User: What is the target, and where does the binder sit on it?

Target sequence: MAHVIFYEKPGCGGNARQRALLQAAGHTLTVRDLLGEPWTAATLLAFLEPLPVSEWFNRAAPRLKNGEVQPETLGRDDALALLLAEPLLIRRPLLQVGEERRVGFDTTAIAQWIGLEGAGDKDVSEDCPKGEEHRPCPPPTA

Starting binder sequence: MRLAIDLHFDGDRAVVASALVLDDRGRTVARIVFNRKGRGWKWYRRTPPPSVSDATYDRYAALVLFAVEERLR

Expert: The target is a bacterial nitrogenase-associated protein. Its site centres on a helix running from Asp77 to Ala85, acidic at one end and otherwise lined with alanines and leucines, beside a loop spanning Glu37 to Thr40. The 73-residue minibinder lays its strands and a loop across this surface. All structures and binding outcomes here are computed, not measured.

User: Binder Val33, on the third strand, rests against target Ala81, Leu84 and Ala85. What consequence does V33Y have for binding?

Expert: Predicted binding becomes much weaker, and the variant has no reliable bound arrangement. Tyrosine is probably too large for a position so close to the target helix.

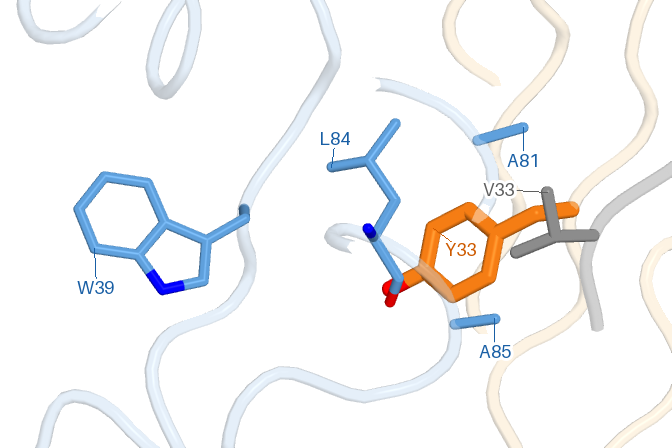
V33Y near target Ala81, Leu84 and Ala85, with the old side chain gray, the new one orange and target residues blue. Throughout, dashed lines are the polar contacts of just the one model drawn; the discussion ignores those that don't recur across predictions.

User: Binder His8, on the first strand, touches target Ala41 and Leu80. Is H8M tolerated without loss of affinity?

Expert: No, predicted affinity falls. Methionine touches the same residues, and binder Asp10 is no longer near the like charge of target Asp77, so the contacts do not explain the loss.

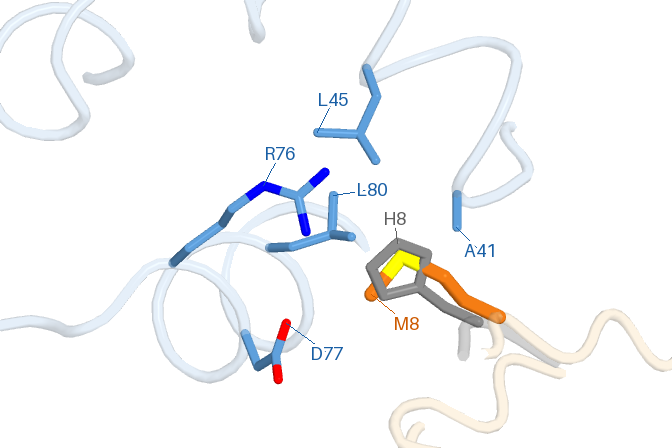
H8M with target Ala41, Asp77 and Leu80.

User: Binder Ser18 grazes target Leu84, while binder Arg31 hydrogen-bonds to the backbone of target Leu35 and Glu37 and leans on Pro87. Assume S18E and R31V are introduced together. Is binding predicted to drop?

Expert: Yes, sharply, with no dependable placement on the target. Valine cannot make arginine's side-chain hydrogen bonds, and glutamate brings a charge beside a leucine. Either mutation could be responsible.

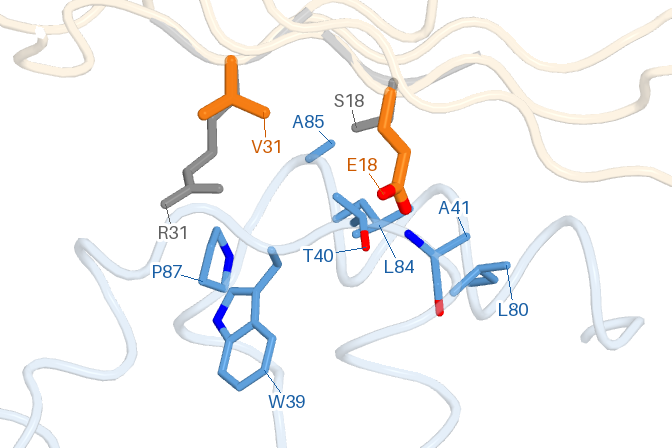
S18E and R31V overlaid on the earlier pose, near target Trp39, Leu84 and Pro87.

User: Binder Asp6 touches target Thr40 and hydrogen-bonds to the Ala41 backbone. Binder Tyr44 hydrogen-bonds to target Asp78 and covers Ala81 and Leu82. Tell me what D6E with Y44R does to affinity.

Expert: The pair greatly lowers predicted affinity and leaves the docking uncertain. Glutamate may overshoot the backbone, and arginine may suit the nonpolar patch poorly, but their effects cannot be separated.

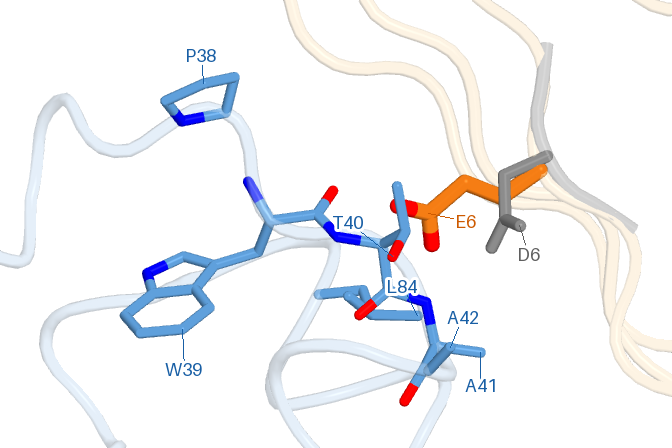
D6E overlaid on the earlier pose, beside target Thr40 and Ala41.

User: Back to binder Val33, against target Ala81, Leu84 and Ala85. What consequence does V33A have?

Expert: Predicted binding becomes stronger, and this variant becomes the working design, the base for further mutations. Alanine keeps target Ala81 and Ala85, while binder Ser18 now meets Leu84. Binder Arg31 and Asn35 gain contact with target Ala85 and Asp77 respectively, and binder Asp10 no longer lies near Asp77. The smaller side chain probably lets the sheet settle closer.

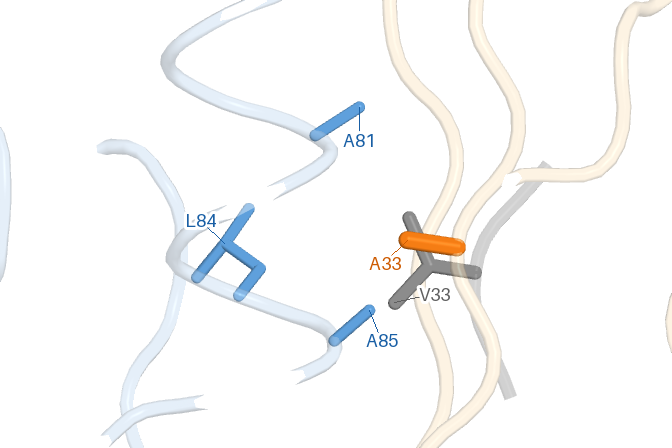
V33A facing target Ala81, Leu84 and Ala85.

User: Binder Leu20, on the second strand, lies against target Pro38. Is L20F tolerated?

Expert: No, some modelled affinity is lost. Phenylalanine still meets Pro38, but a hydrogen bond elsewhere, from binder Thr47 to target Arg63, disappears. The ring may shift the binder, though the local contacts give no clear cause.

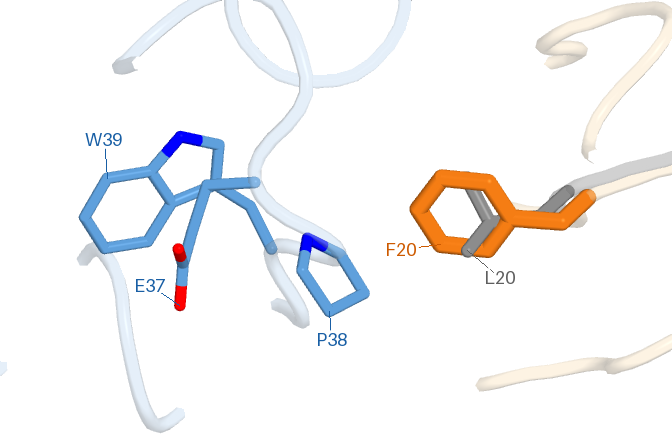
L20F beside target Glu37, Pro38 and Trp39.

User: Assume H8E replaces the binder histidine that touches target Ala41 and Leu80. Is binding predicted to drop?

Expert: Yes, by a large margin. Glutamate keeps Ala41 and forms a salt bridge with target Arg76, but loses Leu80. Stripping water from a carboxylate in this partly nonpolar spot probably costs more than the bridge returns.

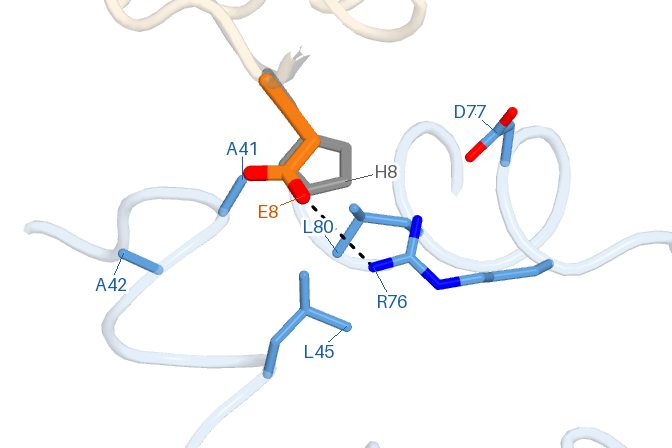
H8E among target Ala41, Arg76 and Leu80.

User: Binder Ser18, on the second strand, now sits against target Leu84. Tell me what S18L does to affinity.

Expert: It lowers computed affinity severely, and no convincing complex emerges. Although leucine matches its neighbour's chemistry, the gap seems too narrow for it.

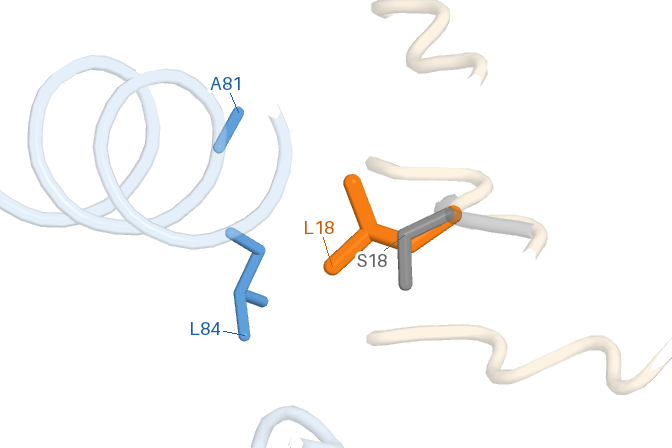
S18L opposite target Ala81 and Leu84.

User: Binder Asp6, on the first strand, contacts target Thr40 and the Ala41 backbone. What follows from D6S?

Expert: Binding is predicted to weaken. Serine retains Thr40 but loses the hydrogen bond to Ala41, and a new contact between binder His8 and target Leu45 does not compensate. Serine is probably too short to reach that backbone.

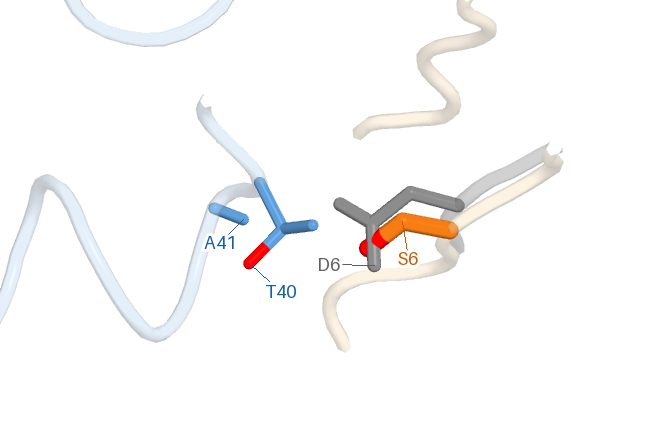
D6S next to target Thr40 and Ala41.

User: Binder Asn35, on the third strand, touches target Asp77 and hydrogen-bonds to Asp78. Is N35T tolerated without loss of affinity?

Expert: Yes, and predicted affinity even improves, so N35T joins V33A in the working design. Threonine preserves the hydrogen bond and fits against both aspartates. Its branched shape suits strands and may hold the hydroxyl steadily in place.

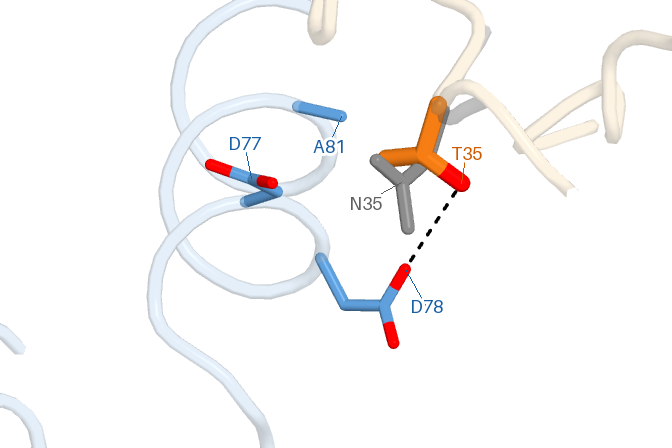
N35T with target Asp77, Asp78 and Ala81.

User: Binder Arg46, in a loop, forms salt bridges with target Glu68 and Glu86 and touches Leu82 and the like-charged Arg63. With R46G, is binding predicted to drop?

Expert: No, it is predicted to stay about level, and the working design is unchanged. Glycine makes little contact, while binder Thr47 trades its hydrogen bond to target Arg63 for backbone and side-chain bonds to Glu86. These bonds and the relieved repulsion may offset the lost bridges.

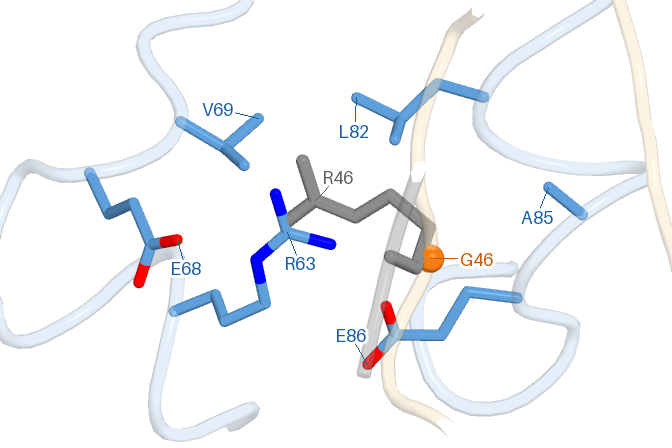
R46G near target Arg63, Glu68 and Glu86.

User: Take that same binder arginine, bridging target Glu68 and Glu86. Tell me what R46E does to affinity.

Expert: It lowers predicted affinity drastically. Glutamate pairs with target Arg63 but presses against the negative Glu86, and binder Thr47 loses its bond to Arg63. Unlike glycine, it probably just exchanges one repulsion for another while giving up the original bridges.

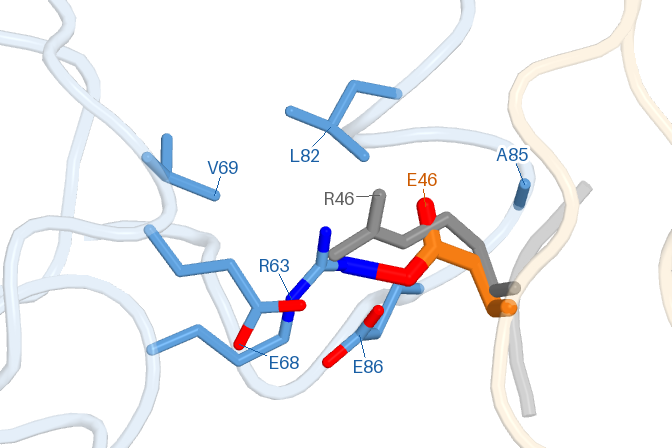
R46E near target Arg63, Glu68 and Glu86.

User: What consequence does H8L have, where the binder histidine meets target Ala41 and Leu80?

Expert: Essentially none for predicted binding, so His8 stays. Leucine contacts target Ala41 and Leu45, while the links from binder Arg46 to target Glu68 and binder Thr47 to target Arg63 disappear. Nonpolar contact may compensate, though why leucine fares better than methionine is unclear.

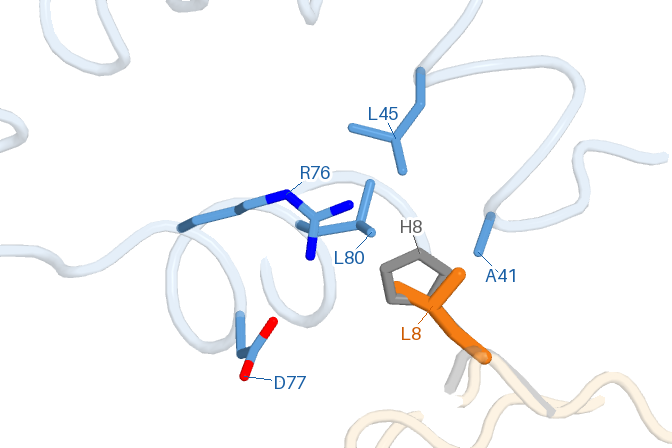
H8L among target Ala41, Leu45 and Leu80.

User: Binder loop residue Tyr44 now lies over target Asp78, Ala81 and Leu82, and binder Arg46 still bridges target Glu68 and Glu86. Are Y44I and R46G tolerated together?

Expert: Yes, and modelled affinity improves, so both enter the working design. Isoleucine covers Ala81 and Leu82, and glycine hardly reaches the target. Binder Lys42 replaces Lys37 in a salt bridge to target Asp78, and binder Thr47 again switches from target Arg63 to Glu86. Since R46G alone is neutral, the gain likely needs the more compact isoleucine, though it may also depend on glycine being present.

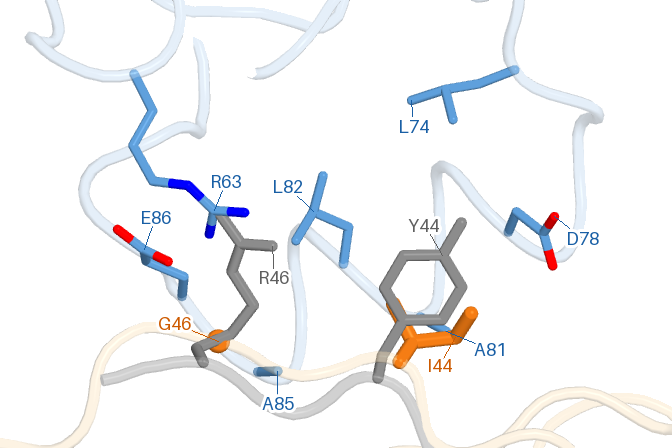
Y44I and R46G with target Asp78, Ala81, Leu82 and Glu86.

User: Binder Leu20 touches target Pro38, while Tyr60, in the binder's helix, has no lasting target contact. Assume L20R and Y60L are introduced. Is binding predicted to drop?

Expert: No, it is expected to stay roughly level, and neither is kept. Arginine still meets Pro38, perhaps through its hydrocarbon stem, and binder Leu60 forms no stable contact either.

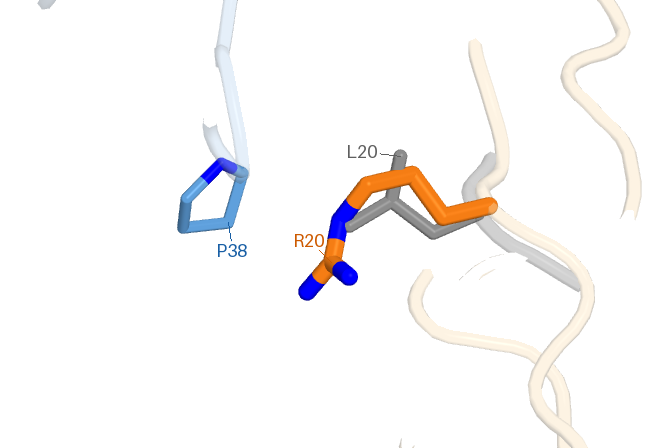
L20R beside target Pro38.

User: Binder Arg31, on the third strand, hydrogen-bonds to the backbone of target Leu35 and Glu37 and touches Ala85 and Pro87. Tell me what R31I does to affinity.

Expert: It lowers predicted affinity steeply. Isoleucine keeps Ala85 and Pro87 but loses the hydrogen bonds, and binder His8 comes off target Leu80. This suggests that arginine anchors the binder through the target's backbone carbonyls.

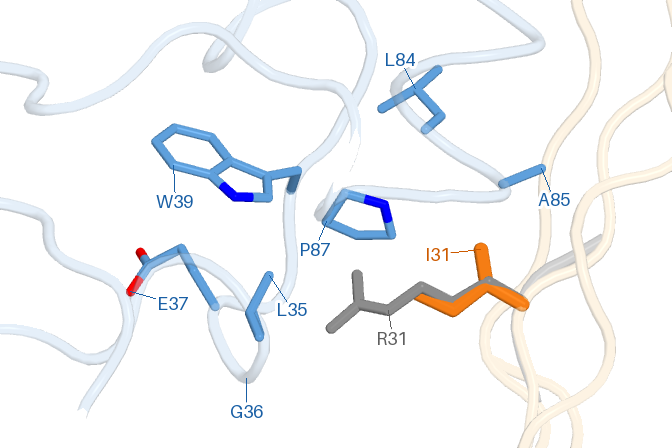
R31I with target Leu35, Glu37, Ala85 and Pro87.

User: Binder Leu20 still rests on target Pro38. What consequence does L20F have in the present working design?

Expert: Practically none for predicted binding, and leucine stays. Phenylalanine again touches Pro38. The same mutation is unfavorable in the earlier design, so its effect appears to depend on the rest of the interface.

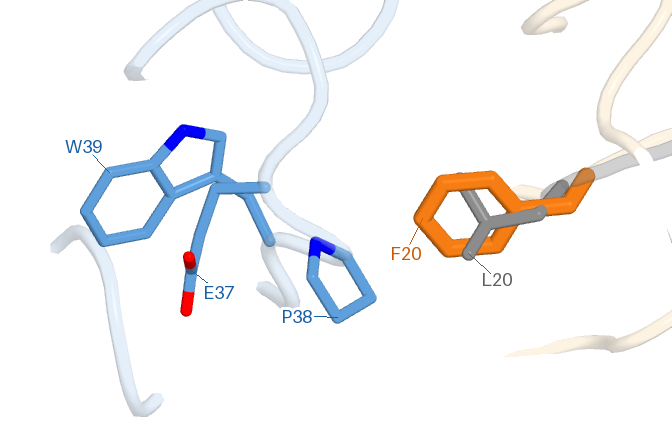
L20F alongside target Glu37, Pro38 and Trp39.

User: Binder Gly46 only brushes target Arg63, Ala85 and Glu86. Is G46A tolerated without loss of affinity?

Expert: Yes, with computed affinity about unchanged, so glycine stays. Alanine makes fuller contact with Ala85 and Glu86, but apparently too little to matter.

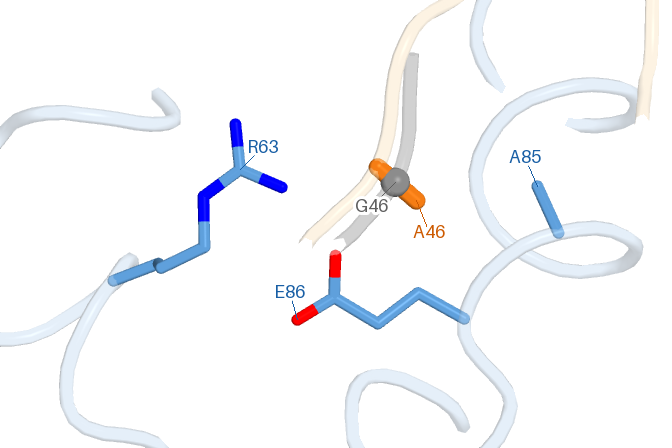
G46A near target Arg63, Ala85 and Glu86.

User: Which design comes out best overall?

Expert: The one carrying V33A, N35T, Y44I and R46G. It is predicted to bind far better than the start, with a confidently modelled interface.

Its sequence is: MRLAIDLHFDGDRAVVASALVLDDRGRTVARIAFTRKGRGWKWIRGTPPPSVSDATYDRYAALVLFAVEERLR

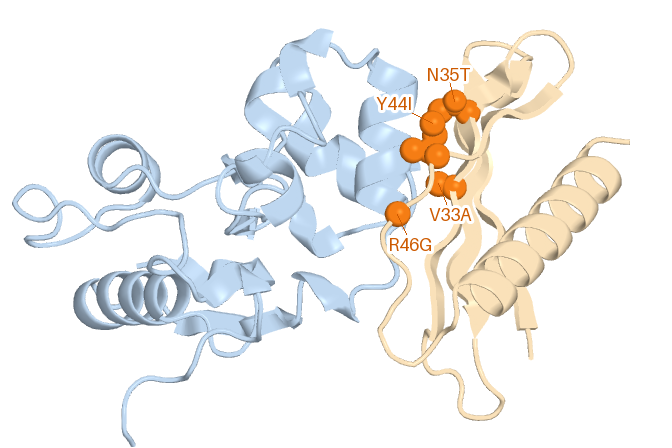
The whole final complex, with the target pale blue, the binder pale orange and side chains that differ from the start as orange spheres.

User: What does this target want from a binder?

Expert: The predictions favor small side chains facing target Ala81 and Leu84, namely binder Ala33 and Ser18, surrounded by well-placed polar groups. Binder Arg31 and Asp6 hydrogen-bond to the target backbone, while binder Thr35 and Lys42 engage target Asp78. In the binder loop, they favor a compact nonpolar Ile44 over target Ala81 and Leu82, paired with glycine or alanine at 46, with binder Thr47 bonding to target Glu86. Binder position 8 accepts histidine or leucine, and position 20 is fairly permissive in the final design.

On the binder, the predictions disfavor bulk at 33 or 18, glutamate at 8 or 46 even when it gains a salt bridge, methionine at 8, and replacements at 6 or 31 that give up the hydrogen bonds to the target backbone.